Substitutions in a nanobody against a Rothia DUF4926 protein

The target is a DUF4926 domain-containing protein from Rothia, or possibly one domain of it: MQYSLLEVVQLQQDFPNLSLFRGSTGTIVDTYMDPHEAYEVEFCDDRGVTIALLTLRPEQLRSISNL

The starting nanobody, numbered sequentially, is: QVQLVETGGGLVQPGGSLRLSCTASGFTISDYYMRWVRQAPGKGLEWLSGIRRHSGLATYADSVKGRFTISRDNAKNTLYLQMNSLQPDDTAVYFCAALRVIDPDDPDDQETREYWGQGTQVTVSS

Predicted complex (target, then binder):
Amino acid sequence: MQYSLLEVVQLQQDFPNLSLFRGSTGTIVDTYMDPHEAYEVEFCDDRGVTIALLTLRPEQLRSISNL
Amino acid sequence: QVQLVETGGGLVQPGGSLRLSCTASGFTISDYYMRWVRQAPGKGLEWLSGIRRHSGLATYADSVKGRFTISRDNAKNTLYLQMNSLQPDDTAVYFCAALRVIDPDDPDDQETREYWGQGTQVTVSS
């Protein structure tokens, strides 16, 4: 798995219909290997309220460890 | 009709325990990211715990870790929060919430859906 549970990650693409954009930060809350490598990622506002939970492929994410 | 109903709140003394229940109708809780959130008087929402949809593994906020336990009974379509060692700071309205996971690769799955219960009051009186 490229990303770990509870890891904070960034989006690599925009989802305008969900008000999420490249650079938006989210937290890995579940991981999958079947049928393909995928992650459930939770995105929150400034107060910690969930705004969306997405199933994403690893190429749609990046690590924030490069900061 | 989709509904979440919390029960089990009430008045409890410091150091006491309560178990909250959240029964869902109109959807299957194992298909959703289920979580507990609370709101203390005059404060914003505080996430407490979530249970992973697929694995069923649980996560907790530091403020409740070791005292609260999230669990679910898929056969009863019910989510639970066991709360031990309650303190006055735990006084709040407790909400059960369900979040549908969006798959952006599915053209029919492009809309966030979030369901909330009405909340149940927990009061820890010193």

All structures and binding outcomes here are computed predictions, and none comes from an experiment.

1. The first mutant takes the starting nanobody as its parent, carries Tyr33→Lys and Val101→Ile, and is predicted to weaken binding greatly. In the parent, Tyr33 of CDR1 rests on target Leu53, while Val101 of CDR3 fits against target Glu40, Leu53, Leu54 and Thr55. The mutant cannot be placed reliably on the target. Either a charge beside the leucine or extra bulk at 101 could be responsible.

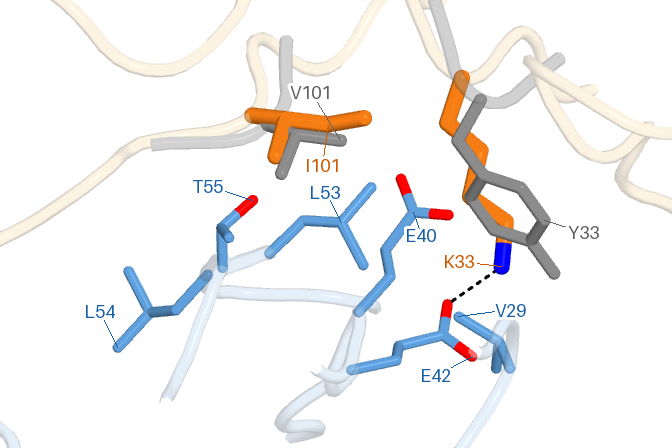
Tyr33→Lys and Val101→Ile are shown near target Glu40 and Leu53, with old side chains gray, new ones orange and target residues blue. Each close-up shows one of several predicted models, with close polar atoms joined by dashes; the description keeps to bonds found in a majority of the models.

2. With Tyr33→Arg and Val101→Tyr, the predicted effect is strongly negative. The same two contacts with target Leu53 are at stake, and no dependable pose emerges. Arginine brings charge to a nonpolar contact, and tyrosine may be too large for the space valine fills.

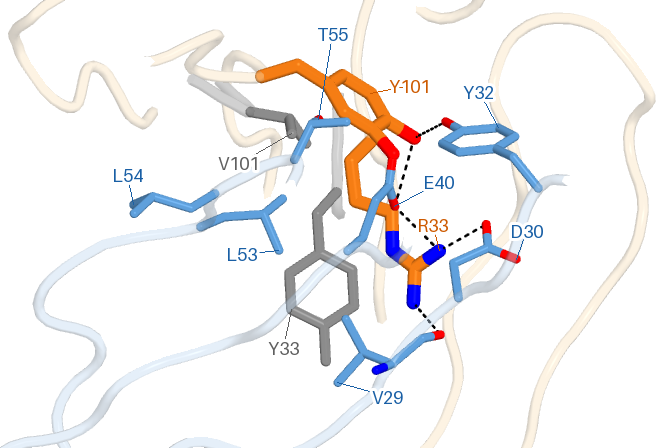
Tyr33→Arg and Val101→Tyr appear with target Val29, Glu40 and Leu53.

3. Arg100→Ile with Asp105→Tyr, both in CDR3, is expected to reduce affinity. The parent's Arg100 only grazes target Leu53, whereas its Asp105 forms a salt bridge with target Arg57. Losing that charge pair is a plausible cause, though the mutant's pose is uncertain.

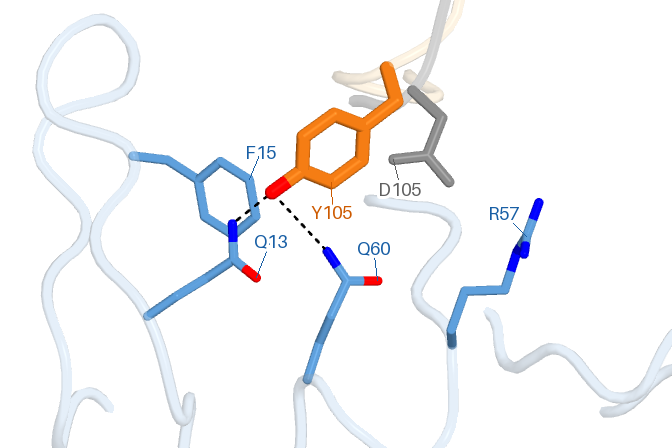
Asp105→Tyr is shown with target Phe15, Arg57 and Gln60.

4. The CDR1 mutant Tyr33→Glu plus Arg35→Tyr scores far below the parent. Nanobody Arg35 has only marginal contact with target Thr50, so the more evident loss is the aromatic ring against target Leu53, which a carboxylate replaces poorly. Without a trustworthy model of the complex, this remains an inference.

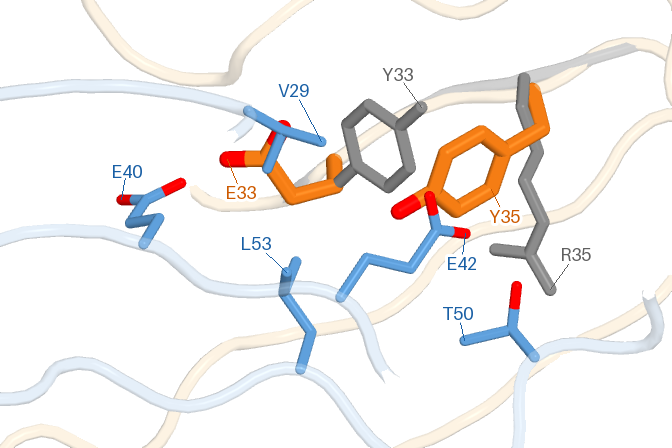
Tyr33→Glu and Arg35→Tyr are laid onto the parent's pose beside target Glu42, Thr50 and Leu53.

5. Arg35→Thr with Ser55→Arg in CDR2 is predicted to diminish binding sharply. The original residues merely brush target Thr50 and Asp30, respectively, and the mutant has no well-defined placement. Such light contacts do not explain so large a loss.

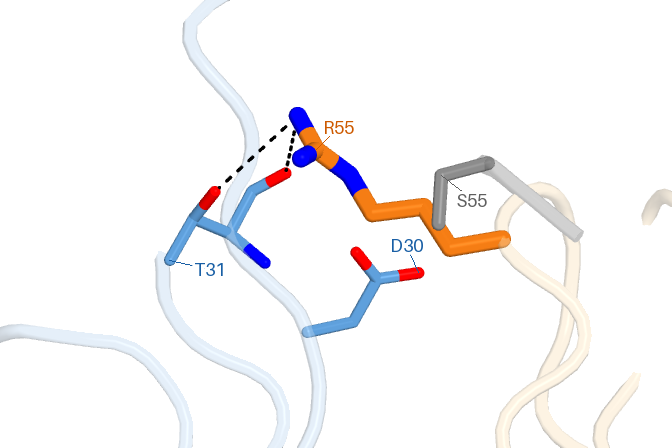
Ser55→Arg is drawn with target Asp30 and Thr31.

6. For Arg52→Asn and Arg53→Leu in CDR2, the predicted effect is negative. The parent's Arg52 lies against target Val29 and Asp30 and hydrogen-bonds to the Val29 backbone, while its Arg53 makes a salt bridge with target Glu40. The new contacts are unresolved, but removing two positive charges probably suits this acidic surface poorly.

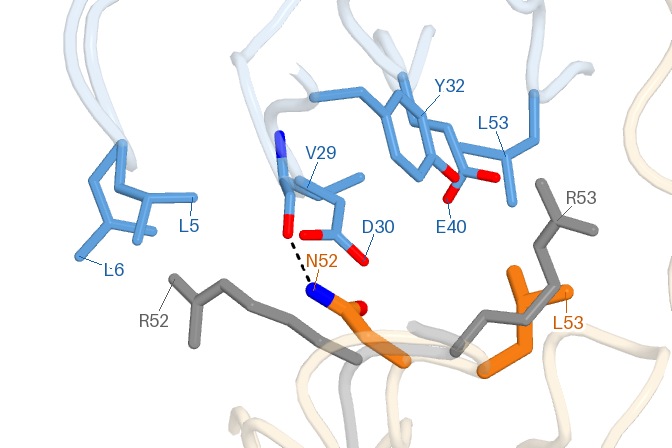
Arg52→Asn and Arg53→Leu appear with target Val29, Asp30 and Glu40.

7. Ser55→Asn alone leaves predicted binding about unchanged. Serine skims target Asp30, and asparagine finds no steady partner. Elsewhere, nanobody Arg35 gains bonds to target Glu42 and Thr50, and Tyr33 reaches target Val29, while Val101 loses target Leu54. The starting design remains the parent.

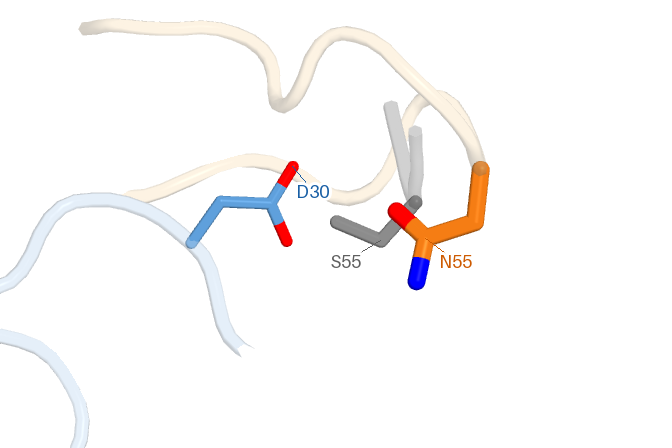
Ser55→Asn is shown beside target Asp30.

8. Tyr33→Trp together with Asp105→Trp is predicted to weaken binding. Position 33 stays aromatic but grows, and position 105 can no longer form a salt bridge with target Arg57. Either could matter, and the modelled complex is too uncertain to help.

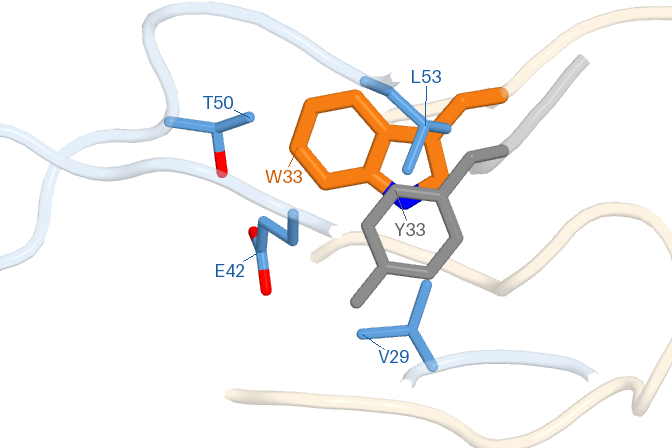
Tyr33→Trp is drawn with target Val29, Glu42, Thr50 and Leu53.

9. Arg52→Tyr with Ile102→Val in CDR3 is expected to enhance affinity. Tyr52 gives up arginine's hydrogen bond to the target backbone, but it packs against target Val29, Glu42 and Leu53 and hydrogen-bonds to Glu42. Val102 preserves isoleucine's contacts with target Leu18 and Leu54 and its backbone pairing with target Leu53 and Thr55. Tyrosine, a nonpolar ring with a polar tip, seems well suited to this mixed patch, although the substitutions are not separated here. This mutant becomes the parent.

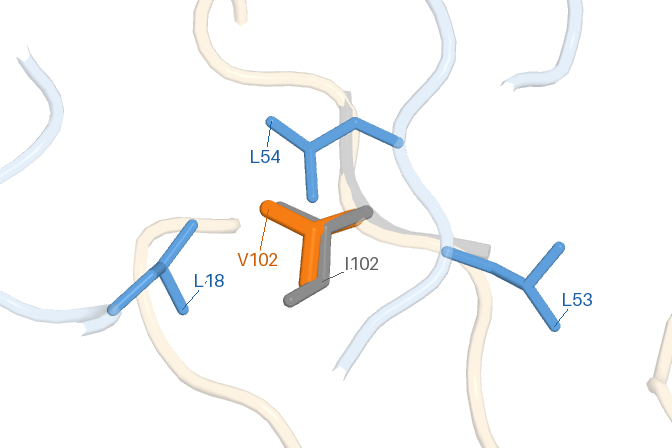
Ile102→Val appears with target Leu18, Leu53 and Leu54.

10. Combining Tyr52→Ile and Val101→Arg gives a strongly negative predicted effect. Isoleucine cannot hydrogen-bond to target Glu42. Arginine might complement target Glu40, but it may be too long and polar for valine's place against target Leu53 and Leu54. No reliable pose is available to check either idea.

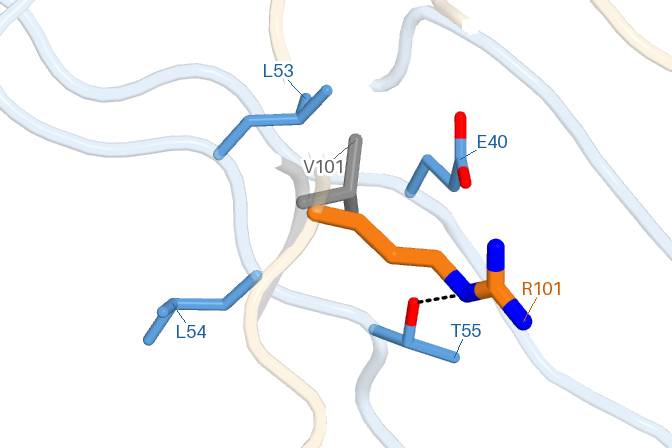
Val101→Arg is shown with target Glu40, Leu53, Leu54 and Thr55.

11. The CDR3 substitution Pro104→Ser scores about level with the parent. Proline sits against target Phe15, Leu54 and Leu56. Serine keeps only Phe15 of these, but adds hydrogen bonds to target Gln60 and the Thr55 backbone. The polar gains may offset the lost packing, and proline is retained.

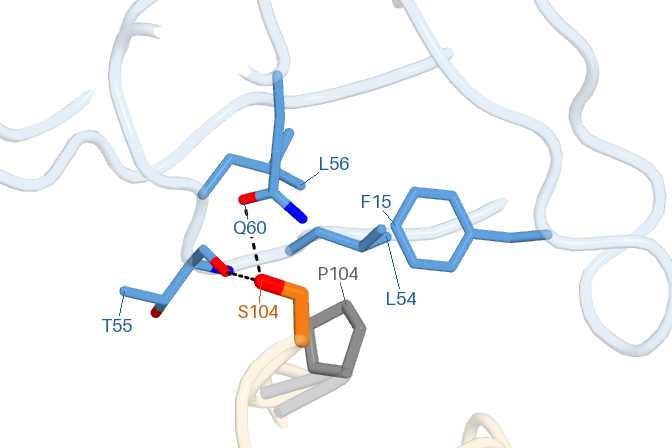
Pro104→Ser is drawn with target Phe15, Thr55 and Gln60.

12. Ser55→Asn, now in the parent carrying Tyr52 and Val102, is predicted to strengthen binding. Here serine already hydrogen-bonds to target Asp30 and the Val29 backbone. Asparagine keeps the bonds involving backbone atoms and trades the side-chain bond to Asp30 for packing. Nearby, nanobody Arg53 gains a hydrogen bond to target Thr55, and nanobody His54 leaves target Asp30 and bonds to target Tyr32. The contrast with mutant 7 suggests that a substitution's value depends on the surrounding loop. Asn55 is carried forward.

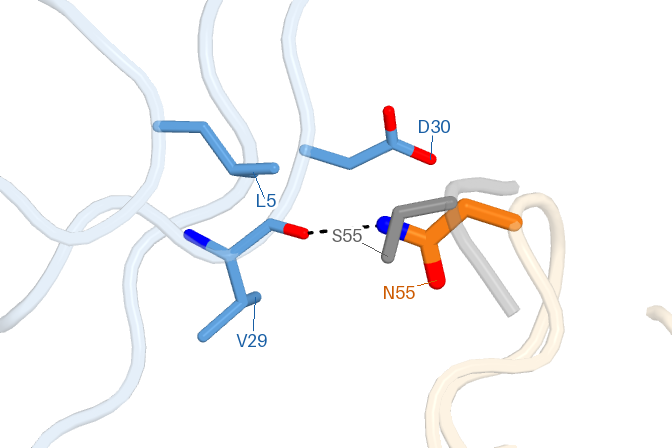
Ser55→Asn appears with target Leu5, Val29 and Asp30.

13. Leu99→Met with Arg100→Ser in CDR3 is predicted to boost binding greatly. Leucine scarcely reaches the target strand, whereas methionine lies along its Thr50, Ile51, Ala52 and Leu53. Position 100 stays at the fringe of target Leu53, and nanobody Thr112 loses its packing against target Ala52. The longer, flexible methionine plausibly fits the strand better, though removing arginine may also contribute. Both substitutions enter the parent.

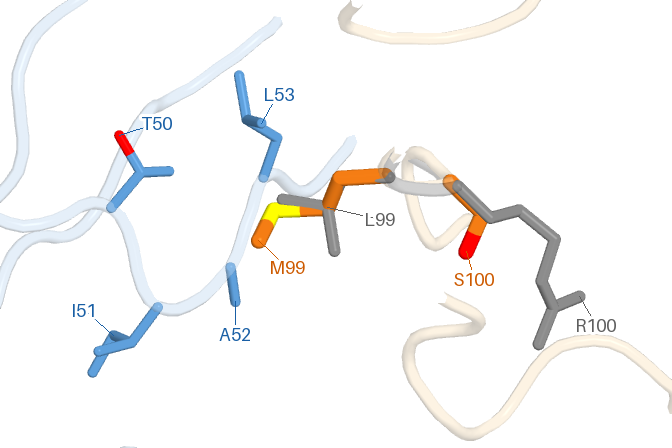
Leu99→Met and Arg100→Ser are shown with target Thr50 through Leu53.

14. The mutant with Tyr52→Arg and Thr112→Phe scores far below the parent. Arg52 still touches target Val29 and forms a salt bridge with target Glu42, but lacks tyrosine's packing against Glu42 and Leu53. Its neighbor Arg53 also loses the bond to target Thr55. In CDR3, Phe112 turns a glancing contact into packing against target Leu18, Ala52 and Leu54. The result fits a preference for tyrosine at 52, although the bulky phenylalanine could carry its own cost.

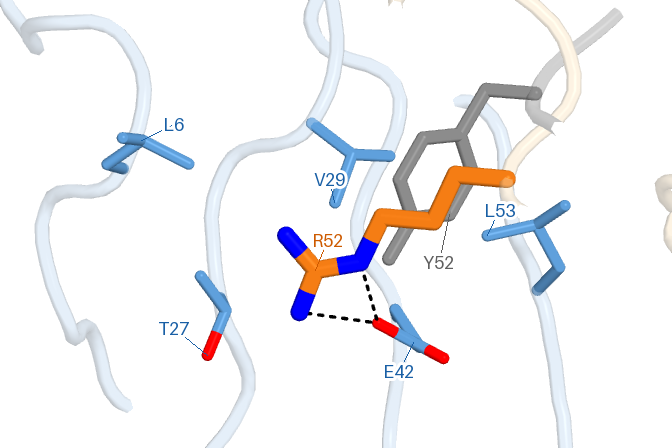
Tyr52→Arg is drawn with target Val29, Glu42 and Leu53.

15. Tyr33→Asp plus Asp103→Ser is expected to reduce affinity severely. The parent's Tyr33 covers target Thr50 and Leu53, while its Asp103 in CDR3 hardly meets target Thr55. The mutant cannot be positioned with confidence, but loss of the ring is the likelier cause, in keeping with the other replacements at 33.

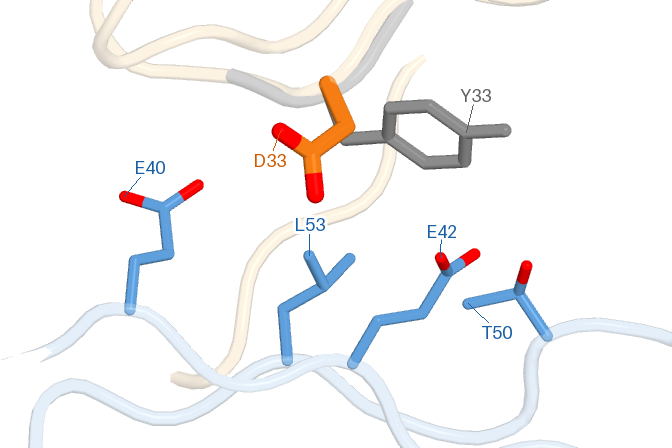
Tyr33→Asp is laid onto the parent's pose near target Glu42, Thr50 and Leu53.

16. For Asp105→Glu and Glu111→Asp in CDR3, the predicted effect is roughly neutral. Glu105 maintains the salt bridge with target Arg57, suggesting that charge matters more than length there. Position 111 exchanges a faint contact with target Leu18 for a hydrogen bond to target Asn17, without evident benefit. Neither substitution is kept.

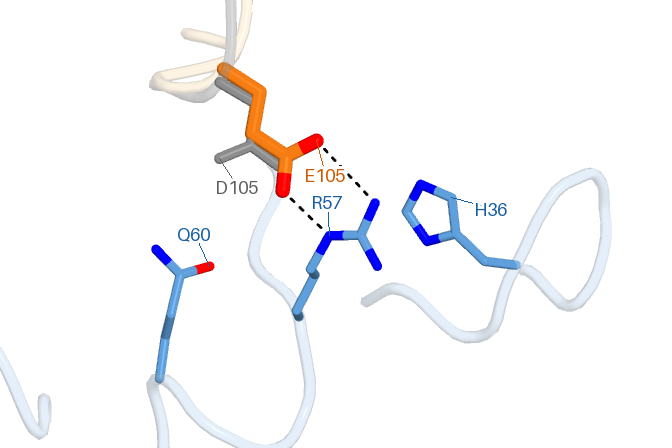
Asp105→Glu appears with target His36, Arg57 and Gln60.

17. Leu57→Phe in CDR2 with Val101→Asn is predicted to diminish binding. Neither residue at nanobody position 57 contacts the target steadily. Asn101 keeps target Leu53 and hydrogen-bonds to target Thr55, but loses valine's contacts with Glu40 and Leu54. Nanobody Tyr52 and Met99 also lose their packing against target Leu53, so a polar residue at 101 may unsettle the whole nonpolar cluster.

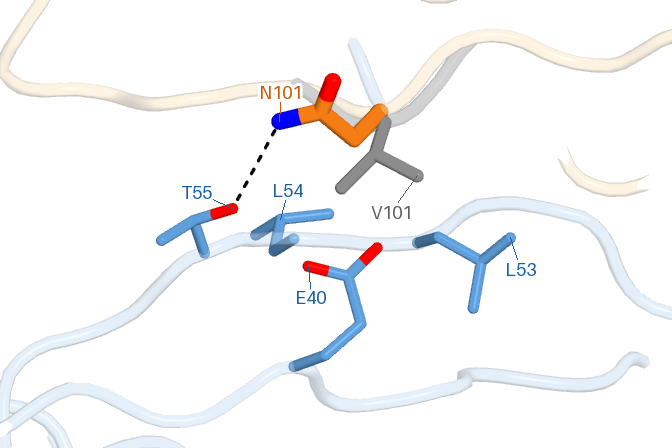
Val101→Asn is shown with target Glu40, Leu53, Leu54 and Thr55.

The best design overall is mutant 13, which carries Arg52→Tyr, Ser55→Asn, Leu99→Met, Arg100→Ser and Ile102→Val. It has a confidently modelled interface and is predicted to bind far more strongly than the start.

Its sequence is: QVQLVETGGGLVQPGGSLRLSCTASGFTISDYYMRWVRQAPGKGLEWLSGIYRHNGLATYADSVKGRFTISRDNAKNTLYLQMNSLQPDDTAVYFCAAMSVVDPDDPDDQETREYWGQGTQVTVSS

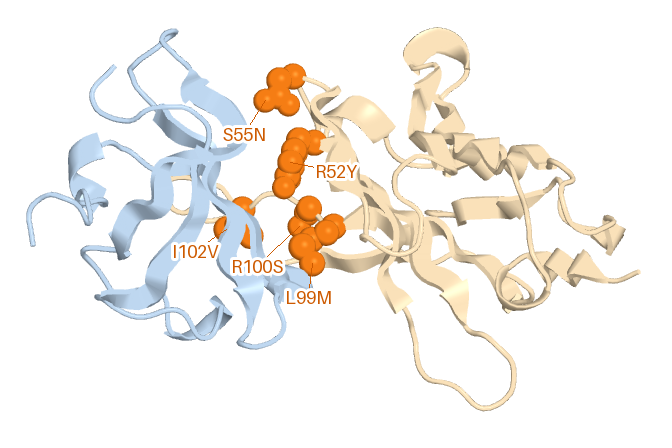
The final complex shows the target in pale blue and the nanobody in pale orange, with side chains that differ from the start as orange spheres.

The predictions favor a binder that covers the target strand around Leu53 with nonpolar side chains: tyrosine at 33, methionine at 99 and compact valines at 101 and 102, with the backbone of 102 paired to the strand. In CDR2, they favor Tyr52 for packing and hydrogen bonding to target Glu42, Arg53 opposite target Glu40, His54 against target Tyr32 and, in this setting, Asn55 beside target Val29 and Asp30. Position 104 accepts proline or serine, and 105 accepts either acidic residue opposite target Arg57.

The predictions argue against replacing Tyr33, especially with a charged residue, putting a larger or polar side chain at 101, giving up Tyr52, or removing the charges at 35, 53 and 105. These cautions all rest on paired substitutions, so the share of each position remains an inference.